User: The target is an anti-sigma factor antagonist from Pseudonocardiaceae.

Target sequence: MELVITADRSDDAVIVRAKGEVDLGTVAQLTSALDAACDEASPPLAVVADLGGVTFLASSGLSALVRAHERCEDAGTPLRVIVGNRAVLRGFEVTGLDKLLDIREGE

Starting antibody Fv, numbered sequentially along each chain (H: heavy, L: light, target residues unprefixed): VH: QVQLVQSGAEVKKPGASVKVSCKAFGYTFELFLIHWVRQAPGQGLEWVGWILPLLDLANYAQKFQGRVTMTRDTSISTAYMELSRLRSDDTAVYYCARNLSDSPTSLELAYWGQGTMVTVSS VL: DIQMTQSPSSVSASVGDRVTIACRASQSISDYLNWYQQRPGKAPQLLIYAASSLYSGVPSRFSGSGSGTDFTLTINSLQPEDFATYYCQQDGIKQPTFGGGTKLEIK

The two are predicted to dock like this:
Amino acid sequence: MELVITADRSDDAVIVRAKGEVDLGTVAQLTSALDAACDEASPPLAVVADLGGVTFLASSGLSALVRAHERCEDAGTPLRVIVGNRAVLRGFEVTGLDKLLDIREGE
Amino acid sequence: QVQLVQSGAEVKKPGASVKVSCKAFGYTFELFLIHWVRQAPGQGLEWVGWILPLLDLANYAQKFQGRVTMTRDTSISTAYMELSRLRSDDTAVYYCARNLSDSPTSLELAYWGQGTMVTVSS
Amino acid sequence: DIQMTQSPSSVSASVGDRVTIACRASQSISDYLNWYQQRPGKAPQLLIYAASSLYSGVPSRFSGSGSGTDFTLTINSLQPEDFATYYCQQDGIKQPTFGGGTKLEIK
Repeated sequence: MELVITADRSDDAVIVRAKGEVDLGTVAQLTSALDAACDEASPPLAVVADLGGVTFLASSGLSALVRAHERCEDAGTPLRVIVGNRAVLRGFEVTGLDKLLDIREGE
Repeated sequence: QVQLVQSGAEVKKPGASVKVSCKAFGYTFELFLIHWVRQAPGQGLEWVGWILPLLDLANYAQKFQGRVTMTRDTSISTAYMELSRLRSDDTAVYYCARNLSDSPTSLELAYWGQGTMVTVSS
Repeated sequence: DIQMTQSPSSVSASVGDRVTIACRASQSISDYLNWYQQRPGKAPQLLIYAASSLYSGVPSRFSGSGSGTDFTLTINSLQPEDFATYYCQQDGIKQPTFGGGTKLEIK
């Protein structure tokens, strides 16, 4: 039940990379990183939540992403979410959050 | 330990609305989906929708879109389903049910309320 | 969208018999298939999830098999309490969908 968060920066985005499981016990790390990324980014920079390494995304993880979306929207900053497998993508699809969030499949 | 207790039977006239409650016990209410499933007398199960209390986010079957509203009050661990513009073919037992785990992909219905009979008759 | 077809719609059997109930999905749903038992006048109860995983407390005479589009529920050595209606339900594609049910009657 371990989650590893790394931050990165590109010419056009502040990137938060998550690897492992996102649940009630680990989600605080993701929330903190997304808050920091949204504070650092300003238009035209985007925030990228790279969940390519995430193997499990609980309801608390969905909440963290919705909160990050709202925070970035208030700041005028685009948020993109990258998913790395079908199981995580399915979580966004069954909740309908794939219509609220900019979800992209990674490589 | 997990228990869902629903409000009592309702008798309504066509055109009215009904609001059924589902009080949850024995778990962290807001983290799990609450589904609503109905069953007309002698018929099969029909999914109505779900709510995720943590996000106040609801998803409805297309058949009920525009007539159903799902809400919750997290302070009393209670979910609600309101169905409006009732007609006779809405007569059914309405169940609330909780999914197995706190994952959004856990859509198996592990815990069920006792059901609430809603009768719509003129 | 997705159609779940159960067969037969009803079956008569005796205590001690082996019964097999089929469920077919109109599209592949991998192993995202659940089975429920509903005794007369009672709420449904989860029997099997993920096509073949026995839910806690369910007797070992119940088993599930299949993947893709074709699934079966098997009850070995029927007991009096097994006379009920059985429903399959997919949870792999968008919104949950139930099959029409199979009524298992004593005779």

Expert: All structures and outcomes here are computed predictions of the binding interface, not measurements.

User: Claim: the H:D102P plus H:P104A mutant binds better than the starting design. Agree or disagree?

Expert: Disagree; it is predicted to bind worse. Both positions lie in CDR-H3. At the start, H:Asp102 makes two hydrogen bonds with Ser59, one of them backbone to backbone, while H:Pro104 rests against Ala58, Leu62 and Gly91. The mutant has no reliable docked structure, so its contacts are unknown. Proline lacks a backbone NH and could disrupt the pairing with Ser59, but neither mutation is isolated. The start remains the baseline.

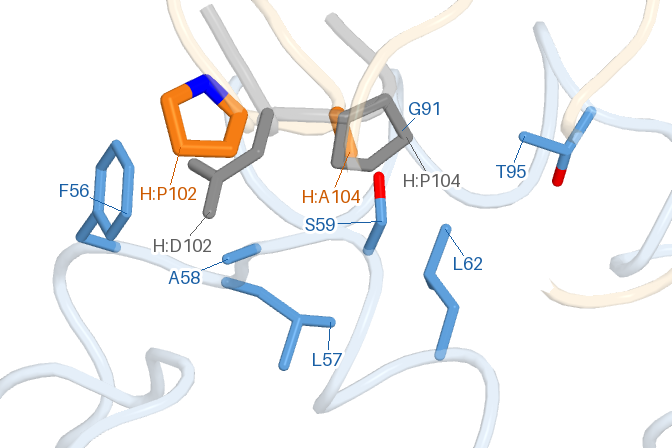
H:D102P and H:P104A near Ala58, Ser59, Leu62 and Gly91, with old side chains gray, new ones orange and target residues blue. The close-ups each come from a single predicted structure, whose polar contacts are dashed; the text follows the consensus of the predictions, so the two can differ.

User: H:T105G: good idea or bad idea for binding?

Expert: Good idea; predicted affinity rises sharply. In CDR-H3, H:Thr105 leans on Arg90 and hydrogen-bonds to it through the loop's backbone. Glycine keeps the bond and gives up the packing, so the contacts alone don't explain the gain. Removing the branched side chain may relieve crowding or allow a more comfortable turn. This mutant becomes the baseline.

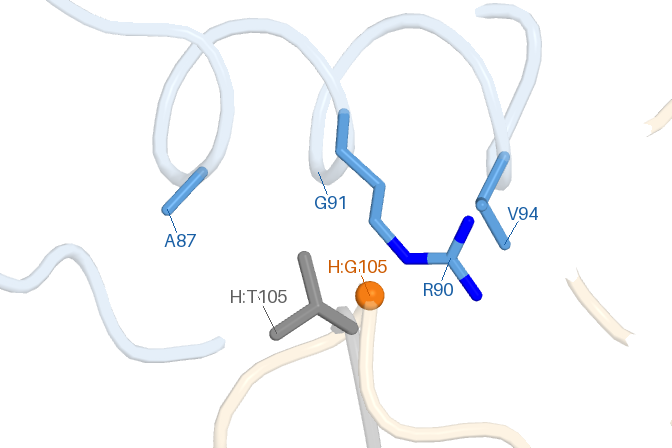
H:T105G with target residues Ala87, Arg90, Gly91 and Val94.

User: Would H:L54Y with H:D102I make the binder better?

Expert: Probably not; the prediction is far worse. H:Leu54 in CDR-H2 lies against Ser59 and Ser63, and H:Asp102 bonds to Ser59, so both mutations affect the start of the same target helix. The mutant cannot be placed with confidence. Tyrosine may be too bulky there, or isoleucine may distort CDR-H3. The baseline stays.

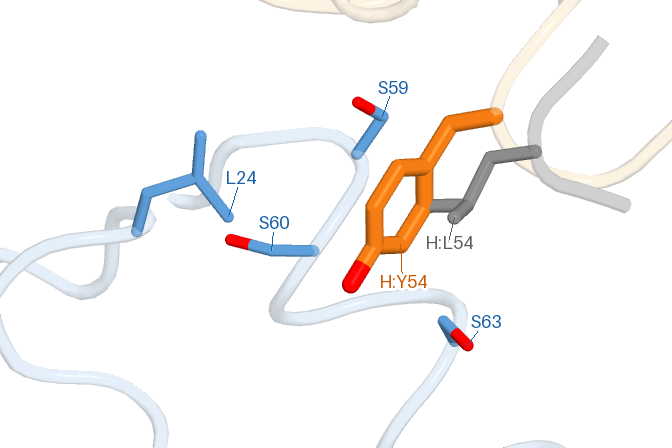
H:L54Y with target residues Leu24, Ser59, Ser60 and Ser63.

User: For binding to the target, is H:P104I an upgrade or a downgrade?

Expert: A predicted downgrade. Isoleucine keeps proline's contacts with Leu62 and Gly91, leaves Ala58, and reaches Leu57 and Phe92, adding a backbone hydrogen bond with Leu57. Elsewhere, H:Leu55 gains Leu62, but H:Trp50 loses Val94, H:Leu54 loses Ser59, and H:Asp102 loses one bond to Ser59. The larger side chain seems to make room for itself at its neighbors' expense, and it is not kept.

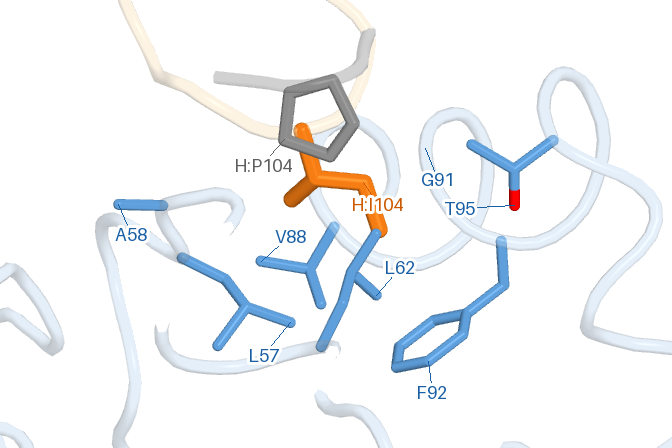
H:P104I with target residues Leu57, Ala58, Leu62, Gly91 and Phe92.

User: Claim: the H:L57I plus H:S103D mutant is a better binder than the baseline. Agree or disagree?

Expert: Agree, it is modelled as binding better. In CDR-H2, H:Leu57 touches Thr95, whereas H:Ile57 meets Leu97, a plausibly better hydrophobic match. In CDR-H3, H:Asp103 sits against Phe56 just as serine does, with no new bond to show for its charge. Either mutation could be responsible, and both enter the baseline.

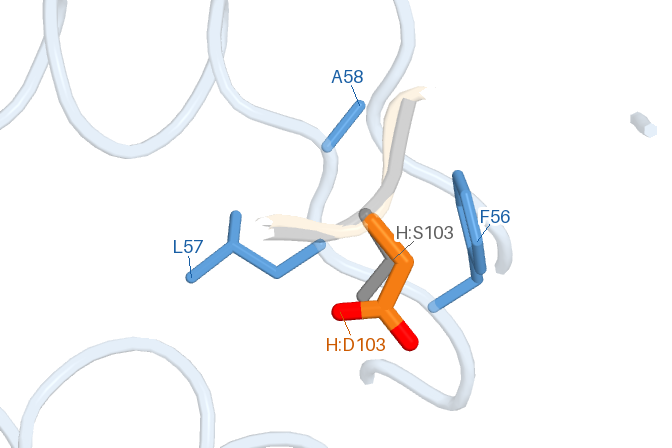
H:S103D with target residues Phe56, Leu57 and Ala58.

User: H:L31I with H:D102I: good idea or bad idea?

Expert: Bad idea; predicted binding drops steeply. H:Ile31 in CDR-H1 preserves leucine's contact with Leu24 and its backbone bond to Ser59. H:Ile102 keeps aspartate's contact with Ala58 and adds Phe56, but both hydrogen bonds to Ser59 vanish, and H:Pro104 slips off Gly91. Losing that polar anchor is the likelier cause, though the pair leaves this unproven. Neither mutation is kept.

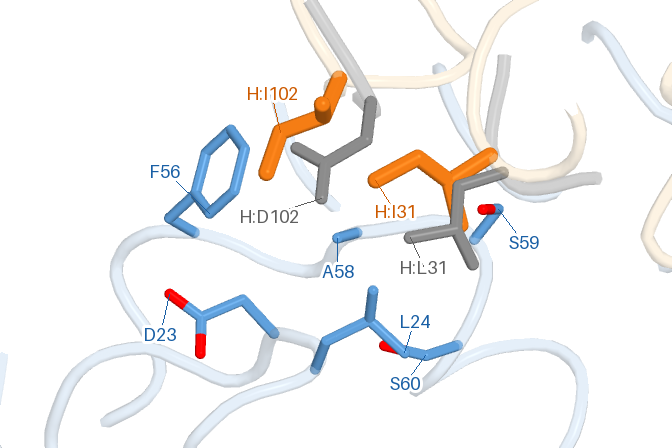
H:L31I and H:D102I with target residues Leu24, Phe56, Ala58 and Ser59.

User: Would H:L54I make the binder better?

Expert: Probably, yes; computed binding improves. Leucine touches Ser59 and Ser63, and isoleucine only Ser63, but neighboring H:Leu55 gains Leu62 and Val66. Branching closer to the backbone may let CDR-H2 settle against the hydrophobic part of this helix. The mutation joins the baseline.

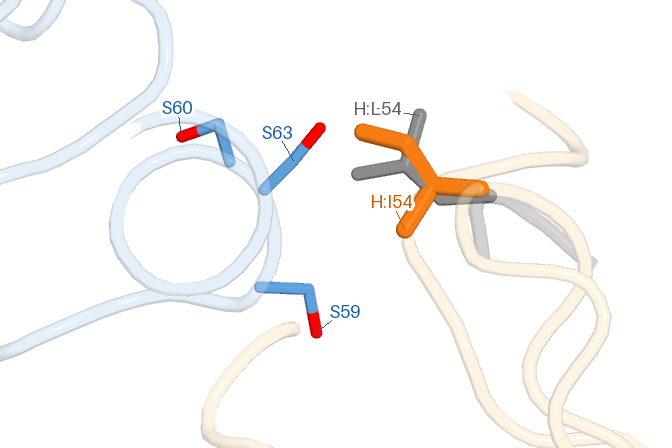
H:L54I with target residues Ser59, Ser60 and Ser63.

User: Is H:P104S with L:Y32F an upgrade or a downgrade?

Expert: Neither; the prediction is a sideways move. H:Ser104 keeps Leu62 and Gly91 and loses Ala58, while both its backbone and its hydroxyl bond to the backbone of Leu57. H:Asp102 loses one bond to Ser59. In CDR-L1, L:Phe32 lies against Arg90 as tyrosine does, suggesting that the ring supplies that contact. Gains and losses may cancel, and the baseline is unchanged.

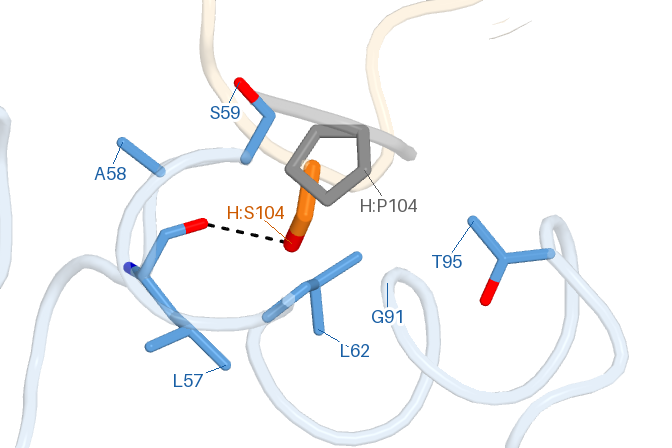
H:P104S with target residues Leu57, Ala58, Leu62 and Gly91.

User: Claim: the H:L55R plus H:D103V mutant beats the baseline. Agree or disagree?

Expert: Disagree; it is expected to bind far worse. In the baseline, H:Leu55 nestles among Leu62, Ser63 and Val66, and H:Asp103 touches Phe56. No trustworthy arrangement emerges for the mutant. Burying a charged arginine on that largely hydrophobic patch would plausibly be costly, but valine could also disturb CDR-H3. Both are left behind.

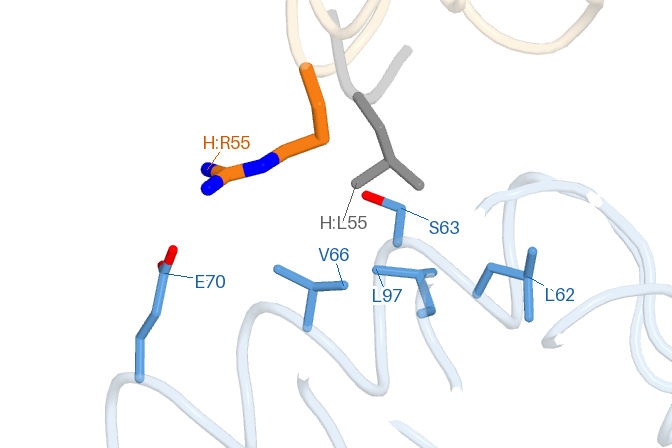
H:L55R, laid onto the baseline's pose, with target residues Leu62, Ser63, Val66, Glu70 and Leu97.

User: H:P104I on the current baseline: good idea or bad idea?

Expert: Bad idea; modelled binding falls a long way. Isoleucine keeps Leu62 but trades proline's Ala58 and Gly91 for Ser59, Val94 and Thr95, and H:Asp102 loses one bond to Ser59. The backbone bond with Leu57 seen in the earlier H:P104I mutant is absent. Two different placements both fare poorly, which suggests that isoleucine is too bulky here. Proline stays.

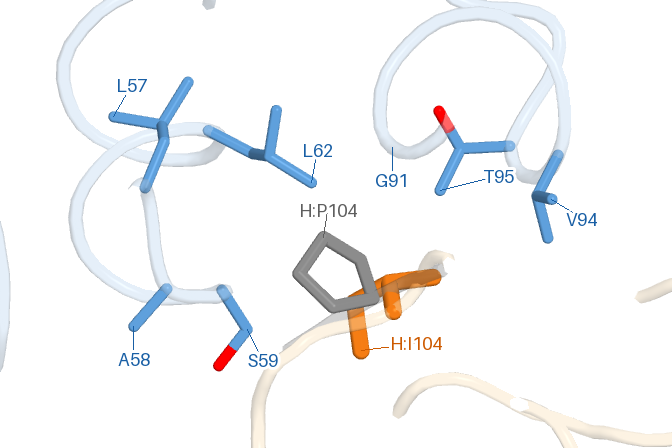
H:P104I with target residues Ala58, Ser59, Leu62, Gly91, Val94 and Thr95.

User: Would L:D91E make the binder better?

Expert: Probably not; predicted binding looks about the same. L:Asp91 in CDR-L3 hydrogen-bonds to Arg90 through its backbone. The longer glutamate keeps that bond and adds a salt bridge to the same arginine. The attraction may be offset by the cost of stripping water from the charges and fixing a flexible side chain. The baseline keeps aspartate.

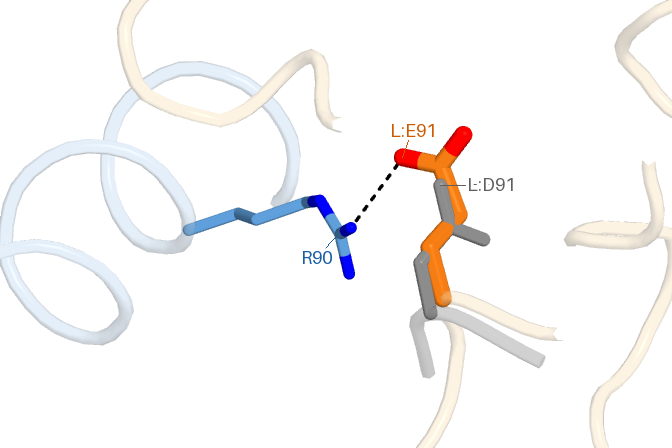
L:D91E with target residue Arg90.

User: Is H:T28I with L:P96L an upgrade or a downgrade?

Expert: An upgrade, by prediction. Neither original residue contacts the target consistently. H:Ile28 in CDR-H1 only grazes Leu24, and L:Leu96 in CDR-L3 still has no lasting contact. Elsewhere, H:Leu52 gains Ser59 and H:Ile54 gains Ser59 and Ser60, while H:Asp102 loses one Ser59 bond but retains the backbone pairing. The benefit may be indirect, through loop positioning, and cannot be assigned to either mutation. Both join the baseline.

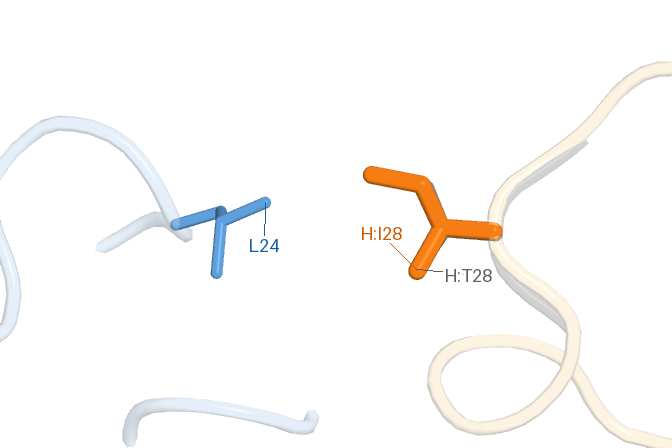
H:T28I with target residue Leu24.

User: Claim: the H:P104A plus L:K94T mutant is a better binder than the baseline. Agree or disagree?

Expert: Disagree; it is computed to be about equal. H:Ala104 holds Leu62 and Gly91, gives up Ala58 and Ser59, and forms a backbone bond with Leu57. In CDR-L3, L:Lys94 touches Val94 but sits near the like charge of Lys99. Threonine removes that pairing, keeps the Val94 contact and bonds to its backbone. These changes look helpful, but may only make up for the lost proline packing. The baseline stands.

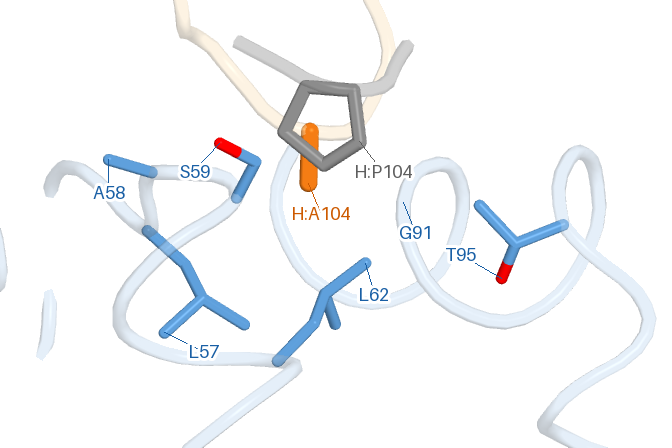
H:P104A with target residues Leu57, Ala58, Ser59, Leu62 and Gly91.

User: H:L107I: good idea or bad idea?

Expert: Bad idea; predicted binding drops. H:Leu107 in CDR-H3 presses on Val94, whereas isoleucine merely brushes Val94 and Arg90. L:Lys94 also loses Val94, and H:Ile54 loses Ser60. New contacts from H:Asp102 to Ala58 and H:Pro104 to Thr95, plus a salt bridge from L:Asp91 to Arg90, do not compensate. Leucine's shape apparently covers Val94 better, and it stays.

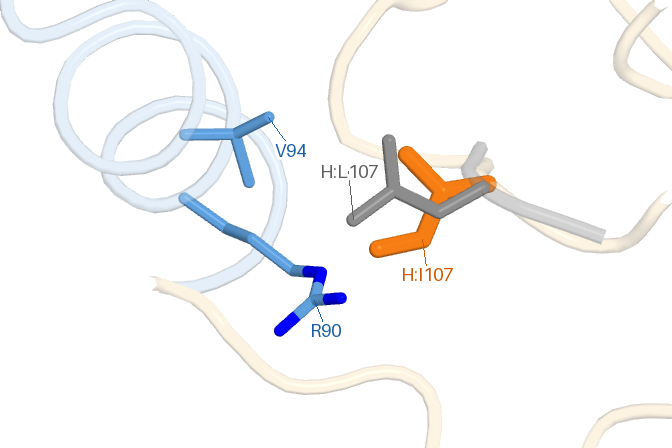
H:L107I with target residues Arg90 and Val94.

User: Would H:L55F make the binder better?

Expert: Probably not; it looks worse in the prediction. Phenylalanine keeps leucine's contacts with Leu62, Ser63 and Val66 and extends to Leu97, and H:Asp102 regains its second Ser59 bond. However, H:Trp50 loses Thr95, and both H:Leu52 and H:Ile54 lose Ser59. The ring may push the rest of CDR-H2 away from the target. The baseline keeps leucine.

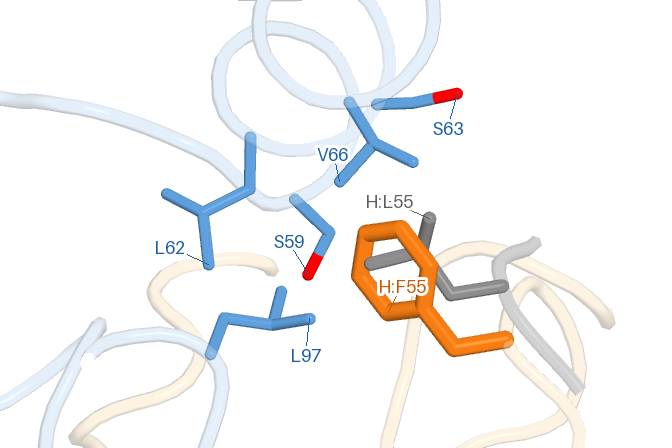
H:L55F with target residues Ser59, Leu62, Ser63, Val66 and Leu97.

User: Which design comes out best overall?

Expert: The one carrying H:T28I, H:L54I, H:L57I, H:S103D, H:T105G and L:P96L. It is predicted to bind far better than the start, and its interface is modelled with confidence.

Its sequence: VH: QVQLVQSGAEVKKPGASVKVSCKAFGYIFELFLIHWVRQAPGQGLEWVGWILPILDIANYAQKFQGRVTMTRDTSISTAYMELSRLRSDDTAVYYCARNLSDDPGSLELAYWGQGTMVTVSS VL: DIQMTQSPSSVSASVGDRVTIACRASQSISDYLNWYQQRPGKAPQLLIYAASSLYSGVPSRFSGSGSGTDFTLTINSLQPEDFATYYCQQDGIKQLTFGGGTKLEIK

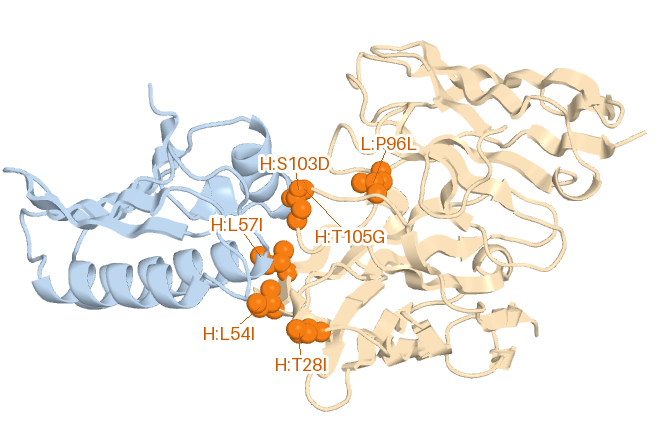
The whole final complex, with the target pale blue, the binder pale orange and side chains that differ from the start as orange spheres.

User: What does this target want from a binder?

Expert: The predictions favor backbone hydrogen bonds at two anchors, with closely fitted packing around them. Ser59 bonds to H:Leu31 and H:Asp102, while Arg90 bonds to H:Gly105 and L:Asp91 and lies against the ring of L:Tyr32. Glycine in place of H:Thr105 gives the one large predicted gain from a single mutation. Every mutant replacing H:Asp102 fares worse, though always alongside a second mutation.

In CDR-H2, they favor medium aliphatic side chains: H:Leu52, H:Ile54 and H:Leu55 along the helix from Ser59 to Val66, and H:Ile57 against Thr95 and Leu97. H:Trp50 and H:Leu107 cover Val94. Branching matters, since isoleucine is preferred at H:54 and leucine at H:107. Position H:104 suits a compact residue, with proline retained and serine or alanine apparently tolerated in double mutants.

The predictions disfavor isoleucine at H:104 and phenylalanine at H:55, and less certainly tyrosine at H:54 and arginine at H:55. An extra salt bridge to Arg90 brings no clear predicted benefit, and neither do added contacts from a bulky side chain that loosens its neighbors.